# Reading a minibinder interface on a Treponema Panacea domain

Target, a Panacea domain-containing protein from Treponema (possibly just one domain): MNAMTIAKYVINKCTLENCPVSNLQLQKILYYIQVAFLKELKYPCFDDPIEAWKFGPVVRSVYYEYSIFGGIPIERIYENIENCVSEKHKKIIDKVINQKKNLPPWALVSDTHEPGKAWSRTYNSQGSSAEIPMEDMRLYG

Starting design, a 79-residue minibinder: NEEEEAREILEELKAELRKEVDDDEEDLRQIIWELQVVYFWFLRGKLTLKEYIEDLKKFLKTYGFPEKIIEIVEKYMKQ

Predicted complex (target, then binder):
Amino acid sequence: MNAMTIAKYVINKCTLENCPVSNLQLQKILYYIQVAFLKELKYPCFDDPIEAWKFGPVVRSVYYEYSIFGGIPIERIYENIENCVSEKHKKIIDKVINQKKNLPPWALVSDTHEPGKAWSRTYNSQGSSAEIPMEDMRLYG
Amino acid sequence: NEEEEAREILEELKAELRKEVDDDEEDLRQIIWELQVVYFWFLRGKLTLKEYIEDLKKFLKTYGFPEKIIEIVEKYMKQ
Repeated sequence: MNAMTIAKYVINKCTLENCPVSNLQLQKILYYIQVAFLKELKYPCFDDPIEAWKFGPVVRSVYYEYSIFGGIPIERIYENIENCVSEKHKKIIDKVINQKKNLPPWALVSDTHEPGKAWSRTYNSQGSSAEIPMEDMRLYG
Repeated sequence: NEEEEAREILEELKAELRKEVDDDEEDLRQIIWELQVVYFWFLRGKLTLKEYIEDLKKFLKTYGFPEKIIEIVEKYMKQ
């Protein structure tokens, strides 16, 4: 699956639940979904690269698609997006969404920046915009 | 009122960040967007004014901003 499909699924679910996410919250949720897939299913949710930016993990194409919103919550509905995701995958994705959608920005940044986690390992060794290896996401989360 | 105070805090922070921060433009944009997230949470009733101000302070401290930037938020905590 591609990251944009998952992003639209996340946006749609959060909007319908009256808890719409911003672009930067969306990026962190996508990261945690990918980590959950790699740990629980041993394969990625999406093949799009996740890069270590200064303020967290970013999927570049999704970031630029929603940049027009700035920090404004993305209040969009995507009809039929749920049909694009299997029930097995929805179970994992929805769990991550529910865990992360209400965390404040400082908590999300603090969590992704913890020493030893995948973002920190890539950012500290290779600098900004470097791709976070999937194996690091699986091992260190 | 509280909404006007919350907006004033955000606009003052944005103005000072644009003057003080010499990070590249993408980094500054992300900083501002994260502050906006906290502001919109306040507007949607997820945070009281006090919690909004405290979350702004925590965000600024987490990123290690200069004390003069943090003092903007602290000024409103004393009111």

The target site includes an aromatic patch (Trp53, Phe55, Tyr63) beside Leu24 and Lys28, a loop from Gly70 to Glu75, and a stretch from Lys101 to Ser110 containing Pro105 and Trp106. The binder lays its second helix across this surface, with its third helix alongside.

All structures and binding outcomes here are computed predictions, not measurements. Each candidate is compared with the reference, the best design so far. Mutations always belong to the binder, and their contact partners to the target.

## Gln30Arg + Ile31Thr + Phe59Arg

With these mutations, predicted binding goes down sharply. Binder Gln30 and Ile31 originally lie against the target's aromatic patch, with Phe59 near Pro105. The candidate has no reliable placement, but added charge and polarity may suit these nonpolar surroundings poorly.

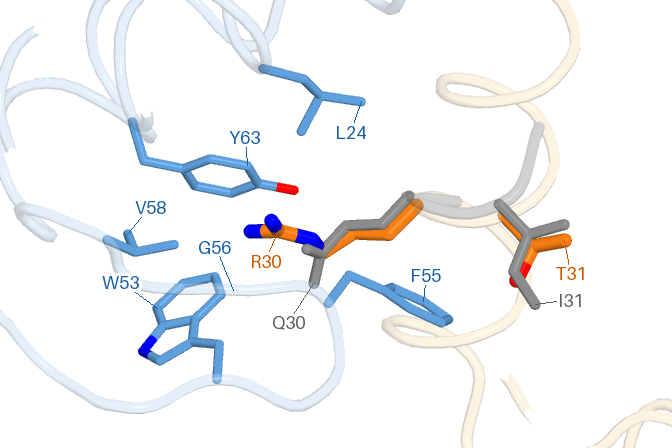
Gln30Arg and Ile31Thr near target Leu24, Trp53, Phe55 and Tyr63, with old side chains gray, new ones orange and target residues blue. The close-ups each come from a single predicted structure, whose polar contacts are dashed; some don't hold up in repeat predictions, and the text doesn't count them.

## Glu26Ala + Arg29Met + Val37Met

This trio renders the binder less potent in the prediction. Binder Ala26 gives up glutamate's packing on target Trp53 and hydrogen bond to Tyr63, and Met29 finds no lasting partner. Met37 reaches target Ser22 and Gln25, while binder Arg44 and Lys46 lose hydrogen bonds.

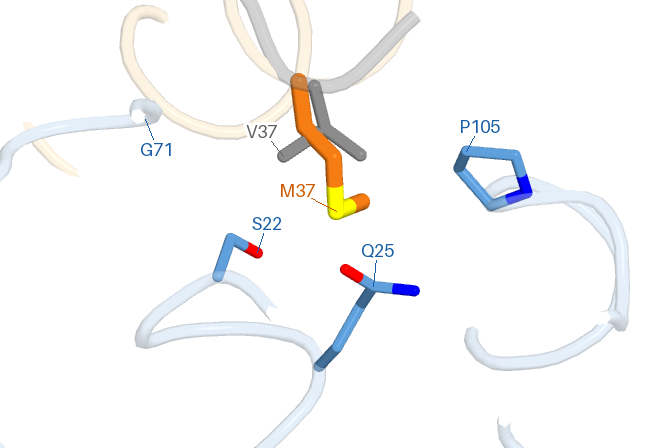
Val37Met among target Ser22, Gln25, Gly71 and Pro105.

## Asp27Phe + Gln36Leu + Arg44Leu

Introduced together, these are a large predicted setback, and the binding geometry becomes uncertain. Hydrophobic replacements cannot reproduce binder Gln36's hydrogen bond to the target Gly71 backbone or Arg44's salt bridge to Glu75, which may explain the loss.

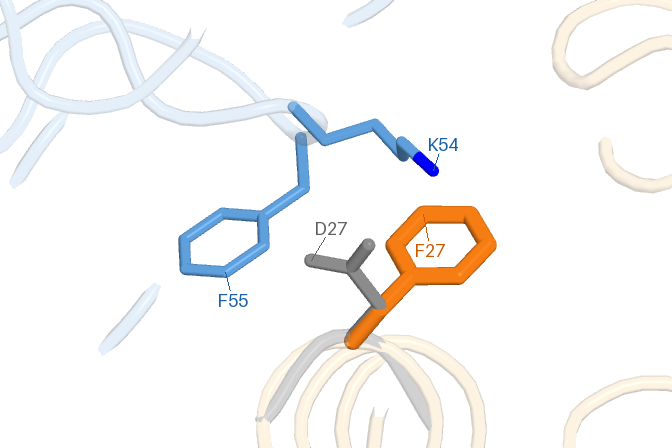
Asp27Phe beside target Lys54 and Phe55.

## Phe40Trp + Arg44His + Lys46Tyr

In the modeled complex, this variant strongly reduces affinity. The original residues cover target Gly71 to Pro73 and bond to Asn18, Glu75 and Asn102. No dependable arrangement emerges for the new rings, so crowding and lost polar contacts are only possibilities.

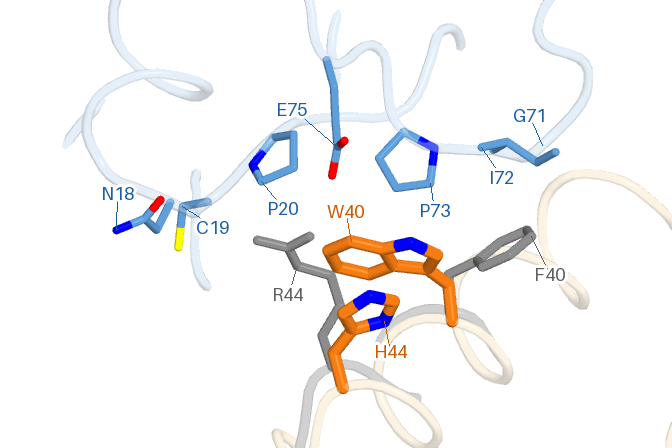
Phe40Trp and Arg44His near target Asn18, Pro20, Ile72, Pro73 and Glu75.

## Glu26Arg + Val37Ala

What happens to predicted binding here is a large rise. Binder Arg26 still packs on target Trp53 and exchanges the Tyr63 hydrogen bond for bonds to Ser128 and Ser129, despite the like charge of nearby Arg60. Ala37 keeps Pro105, which binder Trp41 now also touches. Longer polar reach and a closer fit could both contribute. The pair enters the reference.

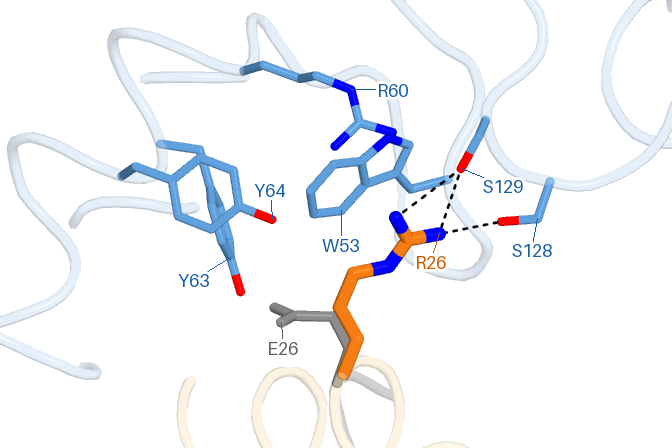
Glu26Arg near target Trp53, Arg60, Tyr63, Ser128 and Ser129.

## Arg29His + Glu34Gln + Ala37Lys

These mutations leave the binder far less potent computationally, without a trustworthy pose. Neutral Gln34 cannot keep the salt bridge to target Lys28, and lysine brings length and charge to alanine's place against Pro105. Either could be costly.

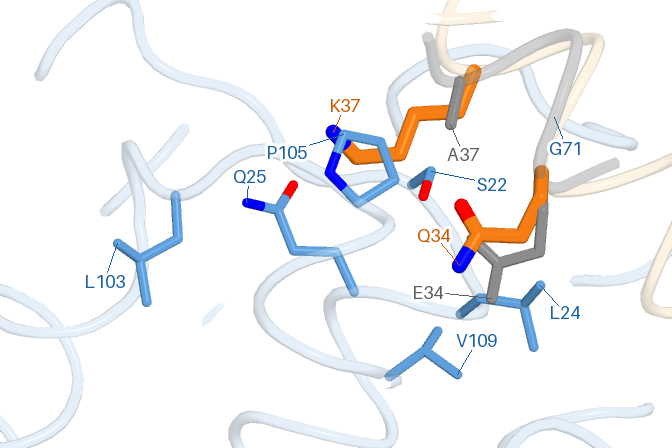
Glu34Gln and Ala37Lys near target Leu24, Gln25 and Pro105.

## Gln30Asp + Gln36Phe + Phe40Met

For modeled binding, this set is a major setback. Binder Asp30 hydrogen-bonds to target Tyr63 but leaves Trp53 and places a charge against nonpolar surface. Phe36 trades the Gly71 hydrogen bond for packing, and Met40 lets go of Ile72. The new contacts apparently fail to compensate.

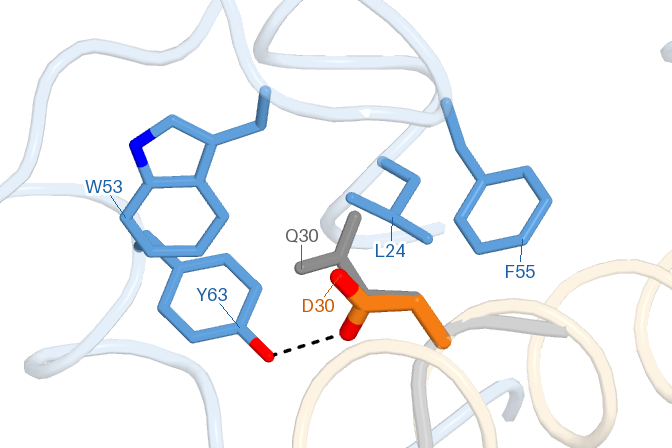
Gln30Asp amid target Leu24, Trp53, Phe55 and Tyr63.

## Lys14Val + Lys46Arg + Phe65Met

This variant is predicted to enhance affinity and becomes the reference. Binder Lys46 only grazes the target, whereas Arg46, with more hydrogen-bond donors, engages Asn102 and the Lys101 backbone. That is the visible explanation, although positions 14 and 65, without stable target contacts, could act through the fold.

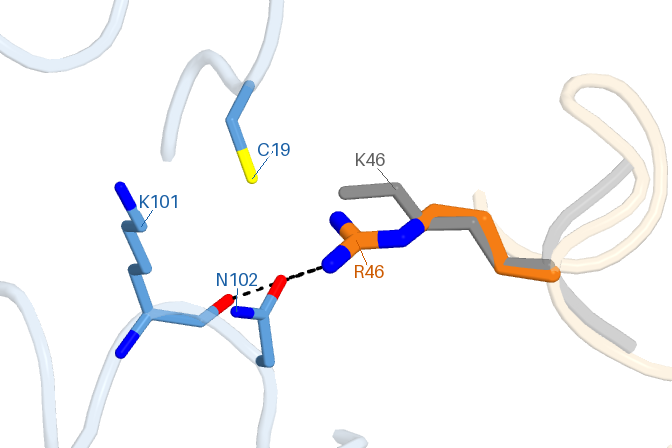
Lys46Arg near target Cys19, Lys101 and Asn102.

## Asp27Leu + Trp41Phe + Arg46Glu

Computed binding falls steeply with these three. Binder Leu27 still touches target Lys54, and Phe41 retains tryptophan's partners while adding Gln25. Glu46, however, loses both of arginine's hydrogen bonds, plausibly because a carboxylate cannot donate them.

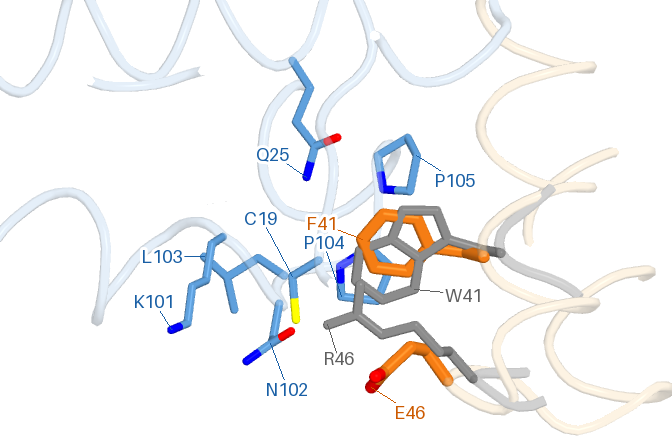
Trp41Phe and Arg46Glu near target Gln25 and Lys101 to Pro105.

## Arg26Phe + Arg44Gln + Leu47Tyr

This combination renders the modeled binder much less potent. Binder Phe26 packs on target Trp53 and Tyr63 but cannot bond to the serines, and Gln44 loses the Glu75 salt bridge. Tyr47 gains packing on Pro104, seemingly too little in return.

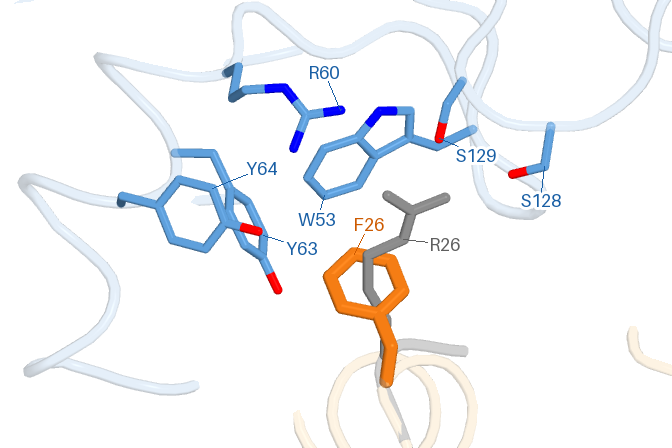
Arg26Phe near target Trp53, Tyr63, Ser128 and Ser129.

## Thr62Ala + Tyr63Leu

In this binder, the pair is a predicted setback. Binder Ala62 only brushes target Trp106, where threonine packs, and Leu63 keeps Phe55 but loses Lys54 and Val109. Shrinking both neighbors may loosen the third helix's hold.

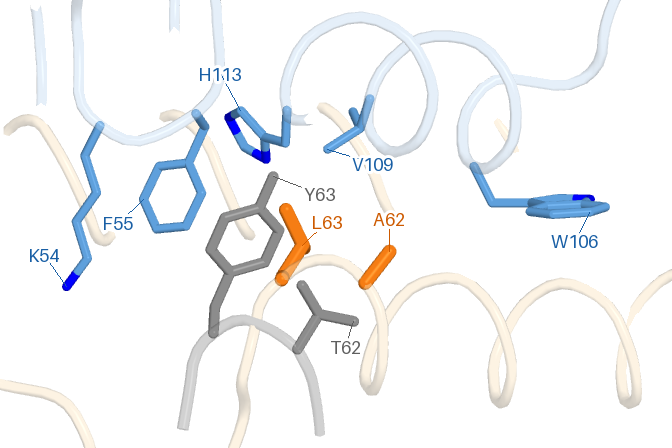
Thr62Ala and Tyr63Leu near target Phe55, Trp106 and Val109.

## Glu34Asp + Lys58Tyr + Tyr63Phe

The modeled effect is a large reduction in affinity. Binder Tyr58 keeps target Trp106, and Phe63 keeps Phe55 and Val109. Asp34 retains the negative charge but, one carbon shorter, misses Lys28, suggesting that reach matters.

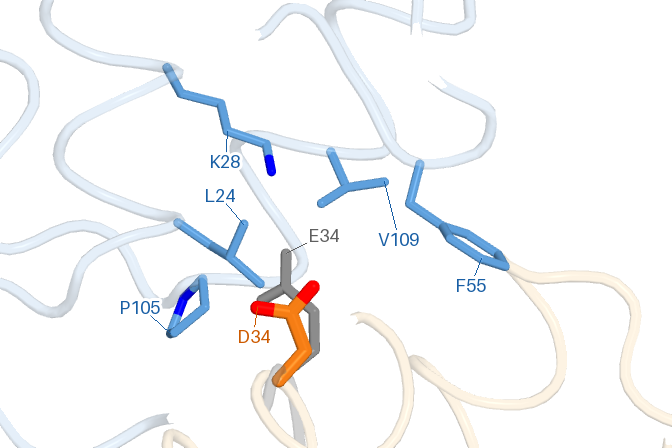
Glu34Asp near target Leu24 and Lys28.

## Trp33Gln + Ala37Gln + Trp41Tyr

Predicted binding drops greatly. The new side chains hydrogen-bond to target Tyr63, Ser22 and Gln25, respectively, but binder Tyr41 abandons Asn102 to Pro104 and Gln33 covers less surface. Exposed hydrogen bonds compete with water and may not repay lost packing.

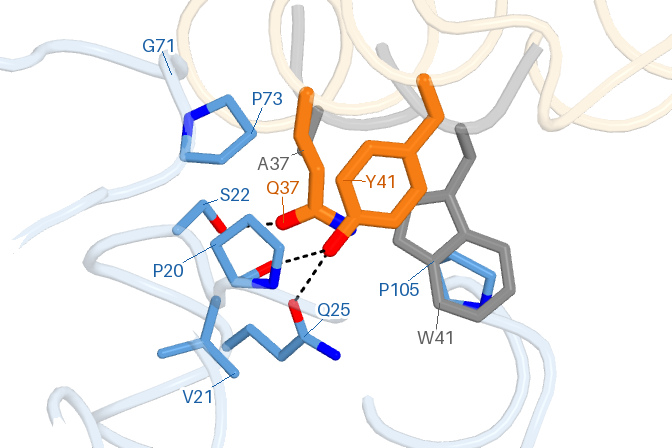
Ala37Gln and Trp41Tyr near target Ser22, Gln25 and Pro105.

## Gln30Met + Phe59Leu

These make the binder neither more nor less potent in the prediction. Binder Met30 keeps all of glutamine's packing partners, so the amide seems dispensable. Leu59 loses target Pro105 but retains Trp106 and Val109. The reference is unchanged.

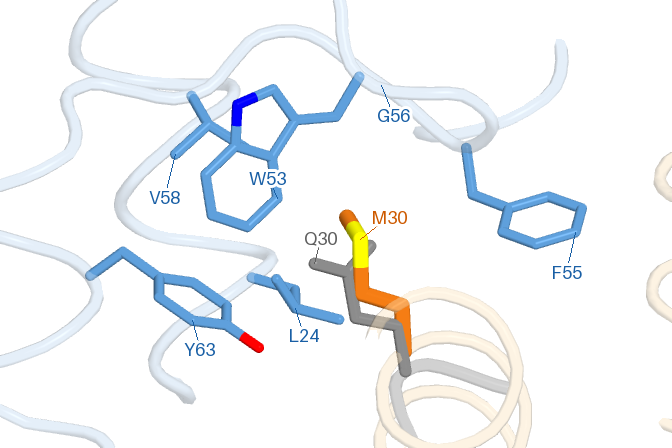
Gln30Met amid target Leu24, Trp53, Phe55 and Tyr63.

## Ala37Leu + Arg44Gln + Phe59Trp

Together, these set computed binding back. Binder Leu37 shifts from target Pro105 to Ser22, Gln25 and Pro73, perhaps nudging the helix. Gln44 loses Pro20 and the Glu75 salt bridge, while Trp59 merely preserves phenylalanine's partners.

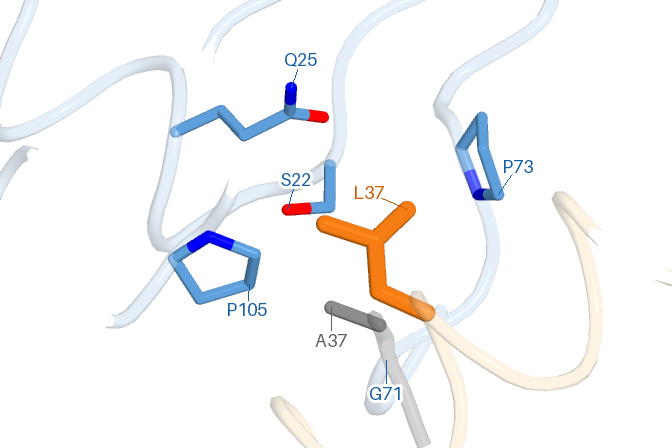
Ala37Leu near target Ser22, Gln25, Pro73 and Pro105.

## Trp33Met + Phe59Leu + Tyr63Leu

This variant enhances modeled affinity, and all three mutations join the reference. Flexible binder Met33 keeps target Leu24, Tyr63 and Gly70, dropping Ser67 and Gly71 while gaining Asn23. The leucines retain Trp106, Phe55 and Val109, and binder Thr62 moves onto Val109 and Ser110. Neither leucine brings a gain in its earlier pairing, so methionine or joint repacking may be responsible.

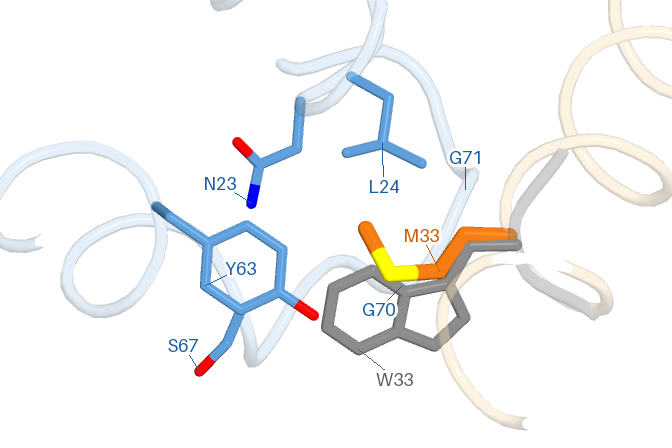
Trp33Met near target Asn23, Leu24, Tyr63 and Gly70.

## Leu17Val + Gln30Tyr + Val38Thr

Predicted binding stays about level, so the reference stands. Binder Tyr30 leaves target Trp53 and Tyr63 but packs on Phe55 and hydrogen-bonds to its backbone and to Lys28. Thr38 largely withdraws from Pro105, and position 17 stays outside the interface. Gains and losses may cancel.

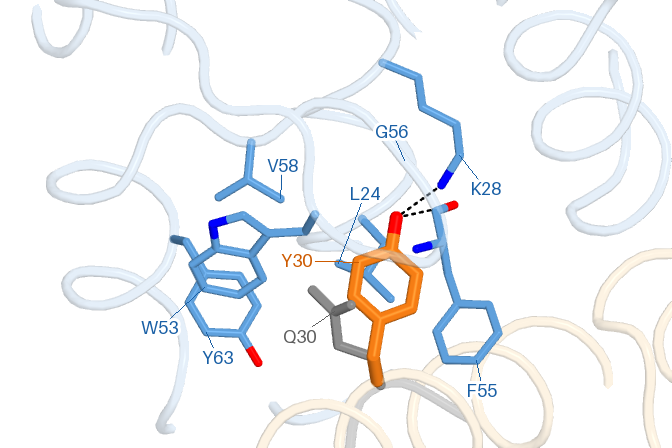
Gln30Tyr near target Leu24, Lys28 and Phe55.

## Phe40Asn + Asp55Ser + Thr62Ala

These substitutions render the binder less potent in the model. Binder Asn40 loses target Ile72, Ser55 scarcely reaches Trp106, and Ala62 swaps Ser110 for Trp106. Smaller side chains probably thin the packing, and binder Arg44 and Arg46 also lose backbone hydrogen bonds.

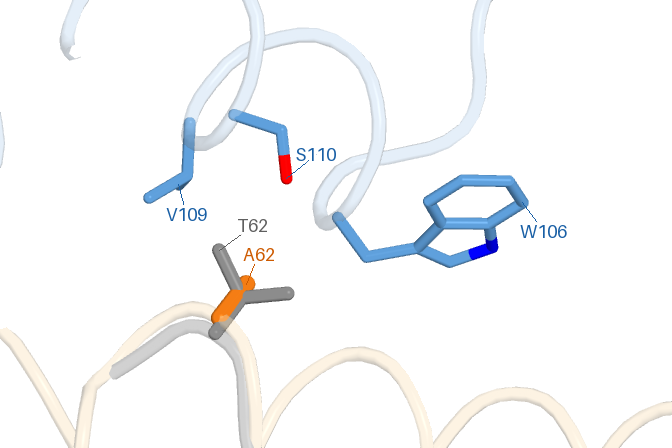
Thr62Ala near target Trp106, Val109 and Ser110.

## Asp23Leu + Gln30Tyr

This pair is a neutral change for predicted binding and is not retained. Binder Leu23 replaces the salt bridge to target Lys54 with packing on Lys54 and Phe55. Tyr30 again bonds to the Phe55 backbone, without evident net benefit.

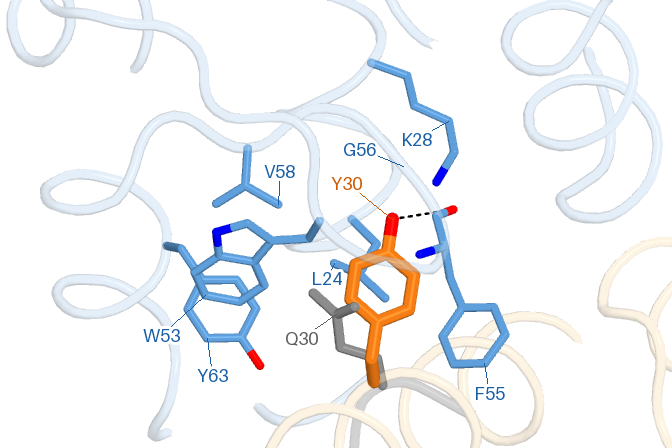
Gln30Tyr near target Leu24, Trp53 and Phe55.

## The resulting design

The best design carries Lys14Val + Glu26Arg + Trp33Met + Val37Ala + Lys46Arg + Phe59Leu + Tyr63Leu + Phe65Met. It has a confidently modeled interface and is predicted to bind far better than the start.

Final sequence: NEEEEAREILEELVAELRKEVDDDERDLRQIIMELQAVYFWFLRGRLTLKEYIEDLKKLLKTLGMPEKIIEIVEKYMKQ

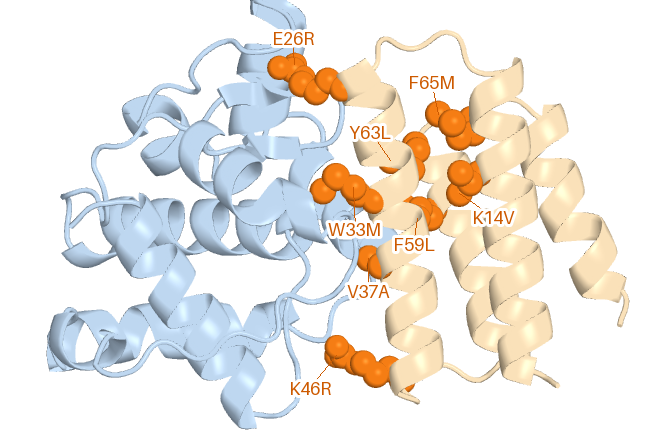
The final complex, with the target pale blue, the binder pale orange and side chains that differ from the start as orange spheres.

## What this target wants from a binder

Because mutations arrive in groups, each positional preference is an inference. The predictions favor long, charged side chains along the binder's second helix and following loop: Arg26 reaching target Ser128 and Ser129, Glu34 pairing with Lys28, Arg44 with Glu75, and Arg46 bonding to Lys101 and Asn102.

Between these, they favor fitted packing: binder Met33 on target Leu24 and Tyr63, a small residue at 37, Phe40 on Ile72 and Pro73, and Trp41 across Asn102 to Pro105, with Gln36 bonding to the Gly71 backbone. On the third helix, binder Leu59, Thr62 and Leu63 suffice against target Trp106, Val109 and Phe55. Binder position 30 accepts glutamine, methionine or tyrosine.

The predictions argue against charge at binder position 30, bulk at 37, shortening or neutralizing Glu34, replacing the anchoring arginines, and trading broad packing for scattered hydrogen bonds.